# Fitting a minibinder to a cupin, swap by swap

The surface this 66-residue helical minibinder covers is largely nonpolar, a spread of leucine, valine, alanine and proline across loops, strands and helices, with backbone groups available for hydrogen bonding. It belongs to a cupin domain-containing protein from Actinomycetes.

Target sequence: MFDIRQISIGSEPEGKSRVDVAEAVKPTTVAALPGIEVYQIWGTDSTPVVGPGEQDVSFAPYFPEPGGIRFLLLTMPPENAPAPEVTVDPAEAAAEAERVFPGVLAALQPDEFGRHRTDTVDVNLILDGELWLELDDGTETRLTPGYCVVQRGANHAWHNRSGRPVLMASVLIGAGRSA

Starting binder: SLLGFFYQMGRVLMKSKKDKSTTPRAERKKKKRKFFVDVMRIARKEKYGDDGDEDLQKFLDYLENN

Predicted structure:
């Protein structure tokens, strides 16, 4: 578990800066994704408009439609970590995941090699630990803290071969897809 | 992203299907494998109907056979 904190800055009606949010961010978990912790920070469903007043923050659906953004951090367990004990019915777990992270299970459906894609641009930053990025040709690239990865809707898979949890920041940008 | 975790978990759980032992540890892994498969089939059928299940089964068969 990581100590994740958010500070969000907006404007008063008179134009002076202000703190809108200043708090620790608690992770969200679901039984369908054991060992994964998600820290949902900010998001919009359309082009944000800056200025005085509060902004509606949106976290759903998990992968944004075109024009939407999701900013989150997540942890992933290492490849051979023991999975937590299964204590819930699969239908209940699937329903929980759909309530908490709408659309995530459908988006996780892989090709026959376990690779997948979304209609998003994903900007990922490795903050702690390491990951291996696999592409369609089977090549894998080892990513360590400081790597900035831009995924433009491509098929990919992640592997945590490090033996410890990885922390990654992710900005998901809803995108159109050309043929 | 979360998408990579699905592959990692699938490989671990489906690869261990080859373990034929009957120890308590082996039985827990068998239950976790079934749970993983059942969750994914439920979600896929709700979105894509029966056709979605066939693609998932091909993936699971691939992982089992490496």
């Amino acid at each position: 578990m990581f100590d994740i904190r958010q500070i969000s800055i907006g404007s008063e009606p008179e134009g002076k800066s202000r703190v809108d949010v200043a708090e620790a961010v608690k992770p969200t978990t679901v039984a369908a994704l054991p060992g994964i912790e998600v820290y949902q920070i900010w998001g919009t469903d359309s082009t944000p408009v800056v200025g005085p007043g509060e902004q509606d923050v949106s976290f759903a659906p998990y992968f944004p439609e075109p024009g939407g953004i999701r900013f989150l951090l997540l942890t992933m367990p290492p490849e051979n970590a023991p999975a937590p004990e299964v204590t819930v019915d699969p239908a209940e777990a699937a329903a929980e995941a759909e309530r908490v992270f709408p659309g995530v299970l459908a988006a996780l459906q892989p090709d026959e090699f376990g690779r997948h894609r979304t209609d998003t641009v994903d900007v990922n930053l490795i903050l702690d630990g390491e990951l291996w990025l696999e592409l369609d040709d089977g090549t894998e690239t080892r990513l360590t803290p400081g790597y900035c990865v831009v995924q433009r809707g491509a098929n990919h898979a992640w592997h945590n071969r490090s033996g410890r949890p990885v922390l990654m920041a992710s900005v998901l940008i809803g995108a159109g897809r050309s043929a | 992203s979360l998408l990579g975790f699905f592959y990692q978990m699938g490989r671990v759980l489906m690869k261990s299907k080859k373990d034929k032992s009957t120890t308590p540890r082996a039985e827990r892994k068998k239950k976790k494998r079934k749970f993983f498969v059942d969750v994914m089939r439920i979600a896929r059928k709700e979105k894509y109907g029966d056709d979605g299940d066939e693609d998932l089964q091909k993936f699971l068969d691939y992982l089992e056979n490496n």

Every structure here is modeled, and every verdict on binding is a computed prediction rather than a measurement. Each variant is built from and compared with the incumbent, the best design so far.

## 1. p.Phe35Asn

The swap p.Phe35Asn is predicted to be very harmful. Binder Phe35, in helix 2, lies against target Ala31, Val86, Val88, Pro90 and Ala93. The variant cannot be placed reliably, but small, polar asparagine probably leaves this greasy patch poorly covered.

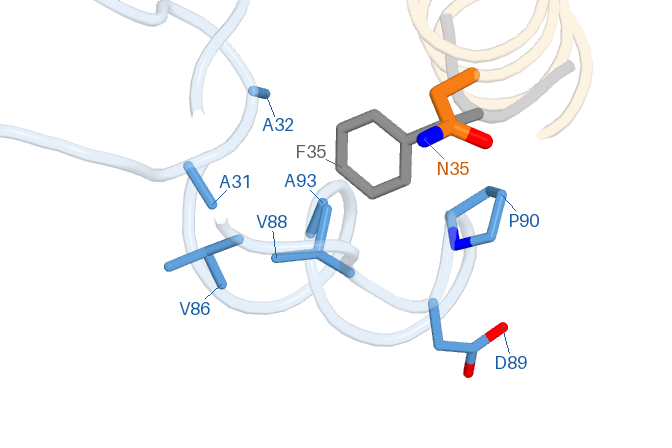
The p.Phe35Asn swap, old side chain gray and new orange, with target residues including Val86, Val88 and Pro90 in blue. These views use one predicted model apiece and draw its polar contacts as dashes; only those that persist from model to model count as bonds in the text.

## 2. p.Ser1Tyr + p.Phe6Ile + p.Tyr7Leu

With p.Ser1Tyr + p.Phe6Ile + p.Tyr7Leu, predicted binding is essentially unchanged. Where the terminal serine only grazes the target, tyrosine hydrogen-bonds to Asn124 and meets Trp158 and Met168. In helix 1, Ile6 keeps target Leu108 and adds Leu33, while Leu7 exchanges Gly114, Ala157 and His159 for His116. Gains and losses may cancel, and the start remains the incumbent.

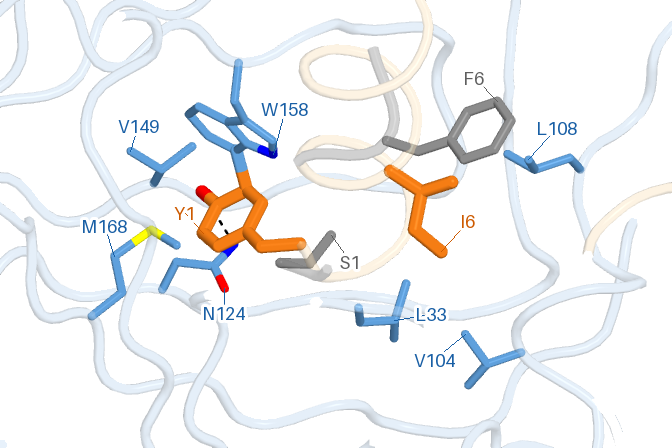
The p.Ser1Tyr and p.Phe6Ile swaps with target Leu33, Leu108, Asn124 and Trp158.

## 3. p.Arg11Asn

Predicted binding is reduced by p.Arg11Asn. Binder Arg11, in helix 1, has no consistent target partner, and the variant's placement is uncertain, so the contacts do not explain the loss.

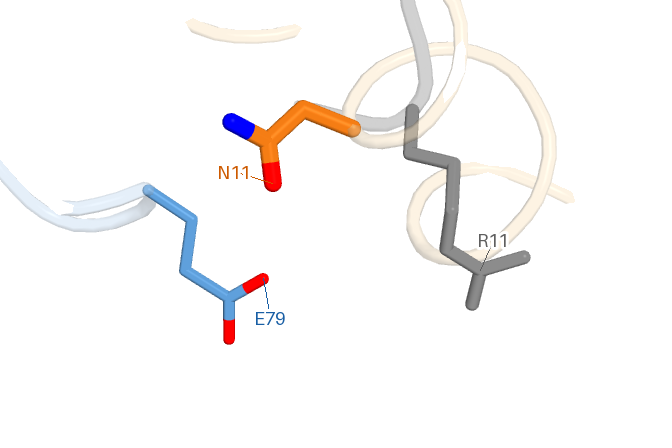
The p.Arg11Asn swap with target Glu79.

## 4. p.Arg44Met

In helix 2, p.Arg44Met is predicted to be damaging. The arginine rests against target Gln109 and hydrogen-bonds to it. Methionine's side chain may give up that bond without offering enough packing in return, though there is no dependable model to check.

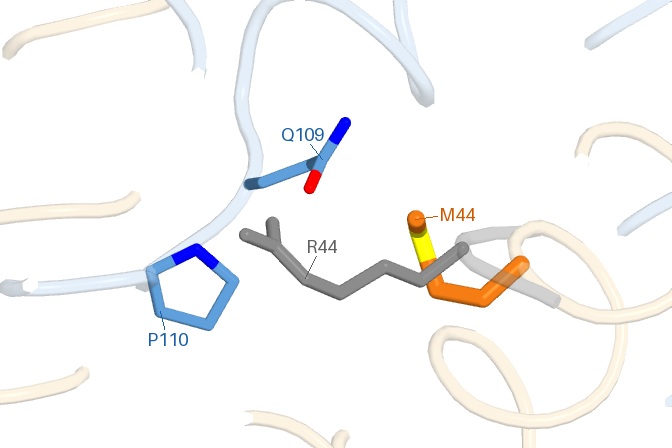
The p.Arg44Met swap with target Gln109 and Pro110.

## 5. p.Asp38Val

The p.Asp38Val variant is predicted to be harmful. Binder Asp38, in helix 2, touches target Pro90, while valine's position is unresolved. A nonpolar residue might seem to suit proline, but valine's branching near the backbone could strain the helix.

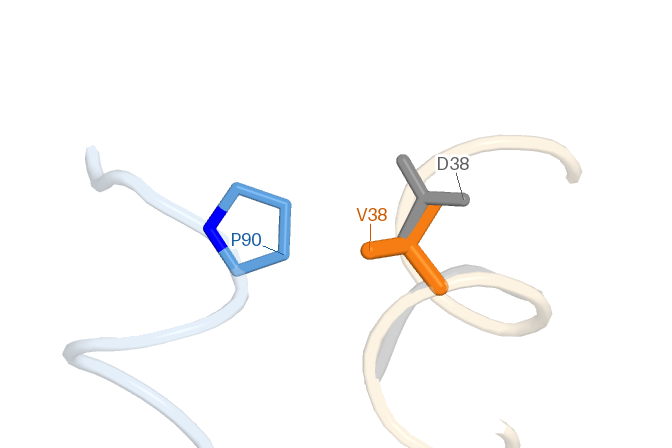
The p.Asp38Val swap with target Pro90.

## 6. p.Phe6Trp + p.Arg44Leu + p.Lys47Trp

Together, p.Phe6Trp + p.Arg44Leu + p.Lys47Trp reduce predicted binding. The original residues meet target Leu108, Gln109 and Ala106, respectively, and the variant finds no convincing fit. Two bulky tryptophans may crowd this stretch, and leucine lacks arginine's hydrogen-bonding tip, but their effects cannot be separated.

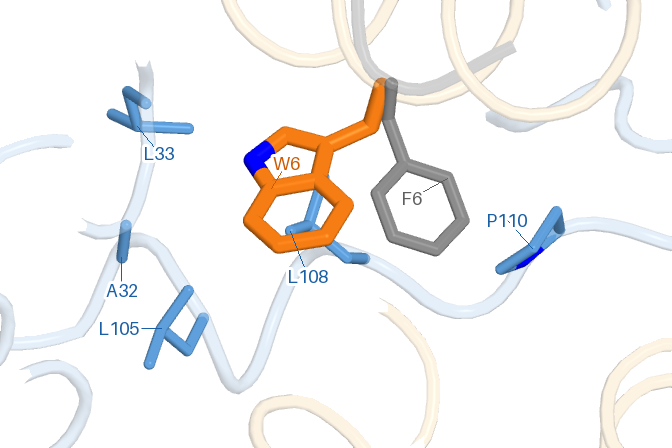
The p.Phe6Trp swap with target Leu33, Leu105 and Leu108.

## 7. p.Phe5Leu + p.Val39Trp + p.Met40Asn

The combination p.Phe5Leu + p.Val39Trp + p.Met40Asn is predicted to be severely damaging. In the incumbent, Phe5 covers target Leu33, Pro34 and Ile36, Val39 sits on Pro90, and Met40 skims Leu108 and Gln109. No trustworthy complex emerges afterward. Tryptophan overfilling valine's space is one possible cause.

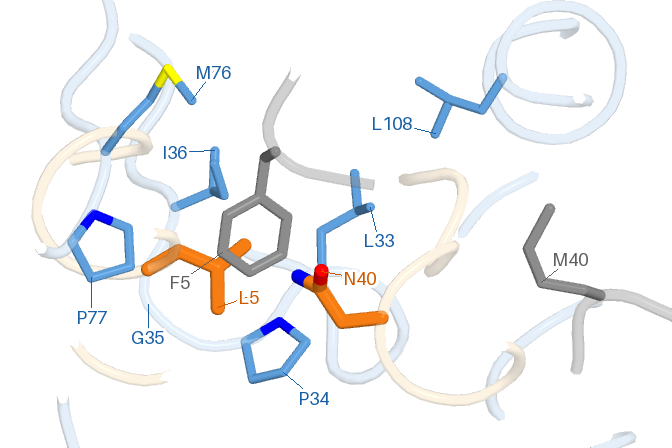
The p.Phe5Leu and p.Met40Asn swaps, overlaid on the incumbent's pose, with target Leu33, Pro34, Ile36 and Leu108.

## 8. p.Leu3Gln + p.Gln8Lys + p.Arg44Lys

Predicted binding is greatly reduced with p.Leu3Gln + p.Gln8Lys + p.Arg44Lys. Binder Leu3 nestles against target Phe63, Leu108 and His116, while Gln8 hydrogen-bonds to the target backbone at Pro77 and Asn160. The new arrangement is uncertain, but the swaps could bury a polar group and disturb both those bonds and Arg44's link to target Gln109.

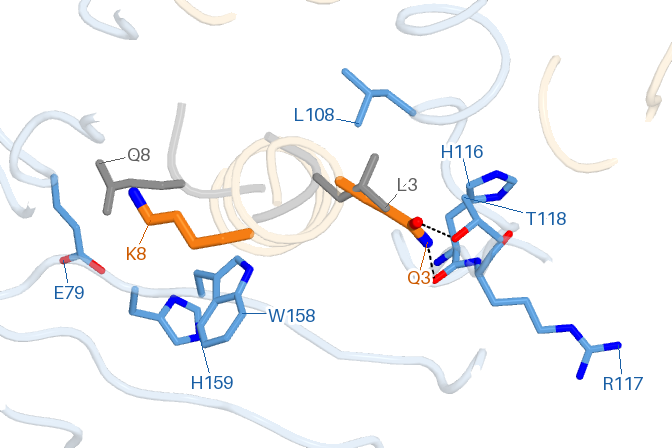
The p.Leu3Gln and p.Gln8Lys swaps with target Glu79, Leu108 and His116.

## 9. p.Tyr7Thr + p.Arg11Phe + p.Phe59Ser

Making p.Tyr7Thr + p.Arg11Phe + p.Phe59Ser is predicted to be harmful. Binder Tyr7 contacts target Gly114, Ala157 and His159, and Phe59 in helix 3 covers Pro110 and Gly114. Replacing both rings with small polar groups plausibly costs packing. Without a reliable pose, the role of the new Phe11 is unclear.

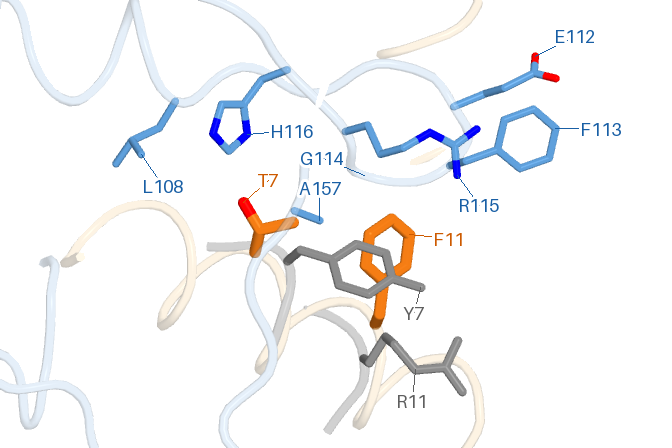
The p.Tyr7Thr and p.Arg11Phe swaps, overlaid on the incumbent's pose, with target Gly114, His116 and Ala157.

## 10. p.Phe35Ile

The swap p.Phe35Ile is predicted to be highly damaging. Isoleucine is hydrophobic, yet like asparagine it yields no settled fit on the target patch around Val86 and Pro90. This suggests that phenylalanine's size and flat shape matter along with its greasiness. The starting design is still the incumbent.

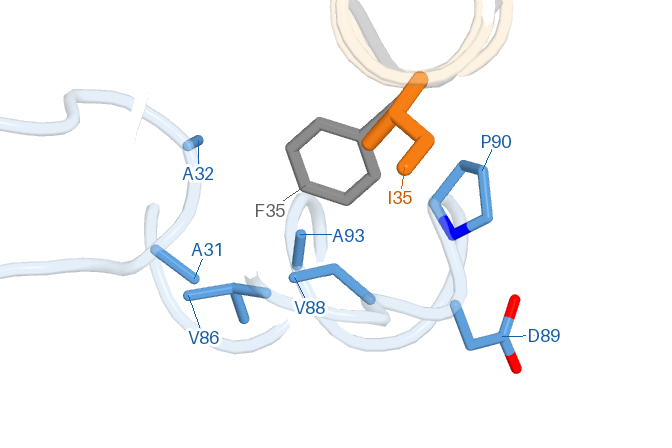
The p.Phe35Ile swap with target Ala31, Val86, Val88, Pro90 and Ala93.

## 11. p.Lys32Phe

Predicted binding is improved by p.Lys32Phe, and this variant becomes the incumbent. The helix 2 lysine touches target Ala83 and Val86 and hydrogen-bonds to the Ala83 backbone. Phenylalanine loses the bond but keeps both neighbors and adds Pro34 and Pro84, whose rings likely suit an aromatic face. Binder Arg28 now supplies a hydrogen bond to that backbone instead.

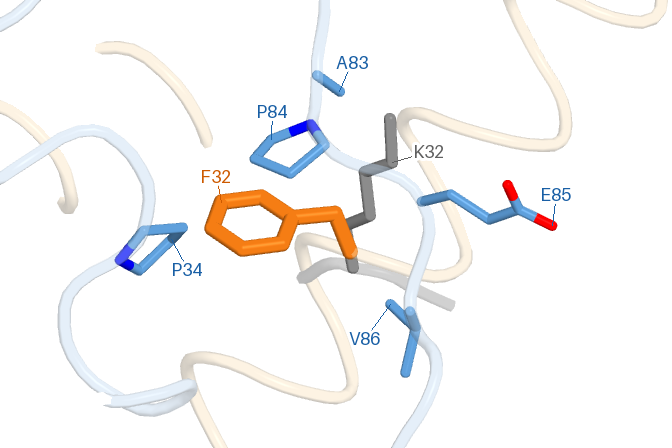
The p.Lys32Phe swap with target Pro34, Ala83, Pro84 and Val86.

## 12. p.Asp55Met

In helix 3, p.Asp55Met is predicted to be very helpful and is carried forward. The aspartate brushes target Asp111 and Glu112, whereas methionine lies against Gln109 and hydrogen-bonds to it through its own backbone. Removing a negative charge beside two acidic residues may relieve repulsion. Elsewhere, binder Ser1 and Gly4 gain backbone hydrogen bonds to target His156 and Trp158.

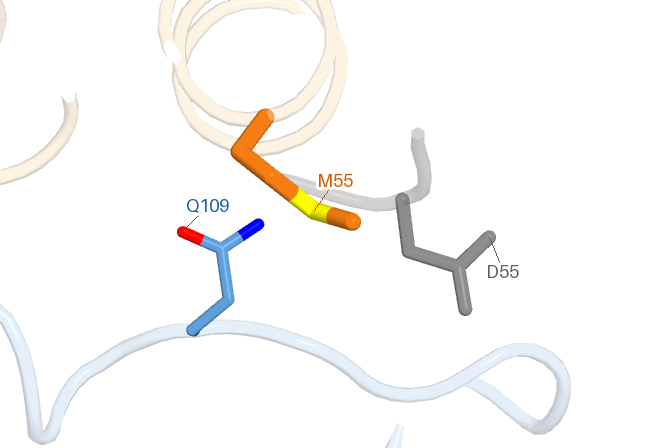
The p.Asp55Met swap with target Gln109, the old binder overlaid on the new pose.

## 13. p.Arg44Phe

The p.Arg44Phe swap is predicted to be tolerated, with no clear gain, and is not kept. In this incumbent, Arg44 hydrogen-bonds to target Gln109 and the backbone of Leu105 and Leu108. Phenylalanine instead presses against Leu108 and Pro110. Its ring may repay the lost bonds better than methionine does, although that comparison spans different incumbents.

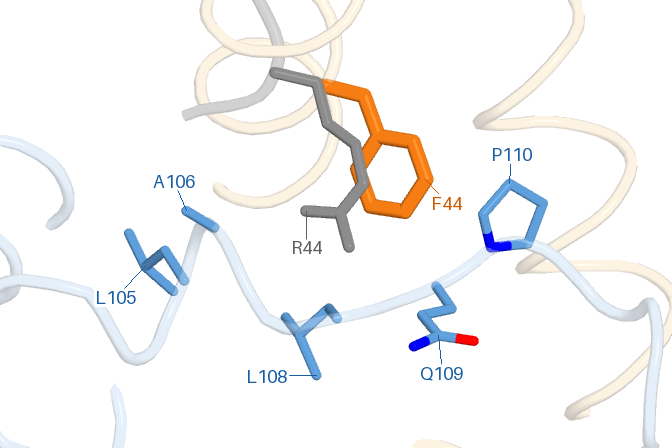
The p.Arg44Phe swap with target Leu105, Leu108, Gln109 and Pro110.

## 14. p.Phe5Gly + p.Arg11Ile + p.Tyr62Leu

With p.Phe5Gly + p.Arg11Ile + p.Tyr62Leu, predicted binding is reduced. The binder shifts, and glycine retains little of Phe5's current packing against target Met76 and Trp158. Isoleucine drops the salt bridge that Arg11 now makes with target Glu134. In helix 3, Leu62 touches target Glu112, abandoning tyrosine's contacts with Pro110, Gly114 and His116. Any of these losses could contribute, as could glycine loosening helix 1.

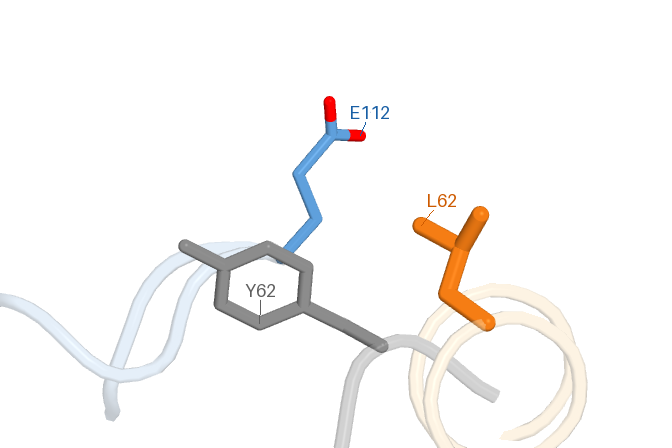
The p.Tyr62Leu swap with target Glu112, the old binder overlaid on the new pose.

## 15. p.Gly4Trp + p.Ala43Ile + p.Lys58Leu

The set p.Gly4Trp + p.Ala43Ile + p.Lys58Leu is predicted to be damaging. Tryptophan spreads over target His116 and His156 through Trp158, but glycine's backbone bond to Trp158 disappears, as do backbone bonds from binder Ser1. Ile43 reaches beyond target Leu105 to Ala94, Glu98 and Ala106, while position 58 stays peripheral. The added bulk may displace better interactions than it creates.

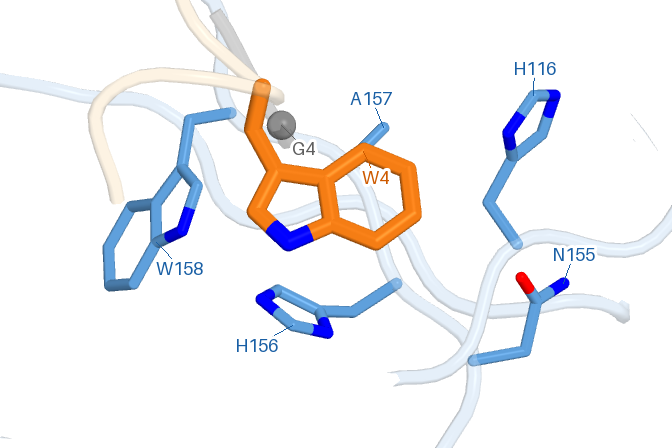
The p.Gly4Trp swap with target His116, His156, Ala157 and Trp158.

## 16. p.Phe5Ala + p.Arg44Phe + p.Tyr62Gln

Combining p.Phe5Ala + p.Arg44Phe + p.Tyr62Gln is predicted to be advantageous, and all three are kept. Binder Ala5 retains target Met76 and trades Trp158 for Ile36. Phe44 replaces hydrogen bonds with packing along target Leu108, Gln109 and Pro110. Gln62 stays on target Pro110 and bonds to the Asp111 backbone instead of Gly114 and His116. Since p.Arg44Phe alone is neutral, the gain probably involves one or both other swaps, perhaps in concert with it.

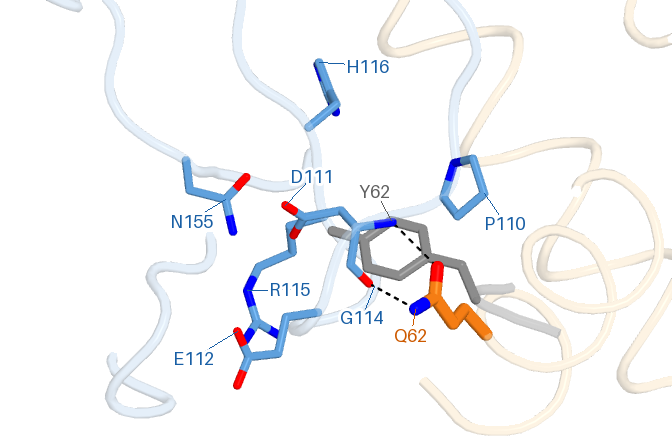
The p.Tyr62Gln swap with target Pro110, Asp111, Gly114 and His116.

## What this target wants

The best design carries p.Phe5Ala + p.Lys32Phe + p.Arg44Phe + p.Asp55Met + p.Tyr62Gln. Its interface is confidently modeled, and predicted binding is greatly improved over the start.

Final binder: SLLGAFYQMGRVLMKSKKDKSTTPRAERKKKFRKFFVDVMRIAFKEKYGDDGDEMLQKFLDQLENN

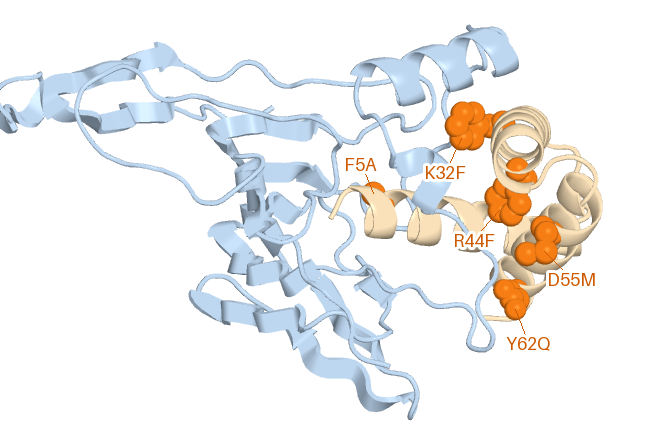
The final complex, target pale blue and binder pale orange, with side chains that differ from the start as orange spheres.

The predictions favor phenylalanines at binder positions 32 and 35, against the proline-rich surface around target Val86, and uncharged methionine over aspartate at 55, near the target's acidic loop. They also support keeping Arg11 and Asp38, while position 44 accepts arginine or phenylalanine.

Evidence elsewhere is less direct. In the final model, binder Leu2, Leu3 and Phe6 provide helix 1's hydrophobic face, Gln8 and Gln62 hydrogen-bond to target backbone, and Phe59 covers target Pro110. The predictions argue against asparagine or isoleucine at 35 and methionine at 44, and they suggest caution with bulk: every combination that introduces tryptophan reduces predicted binding.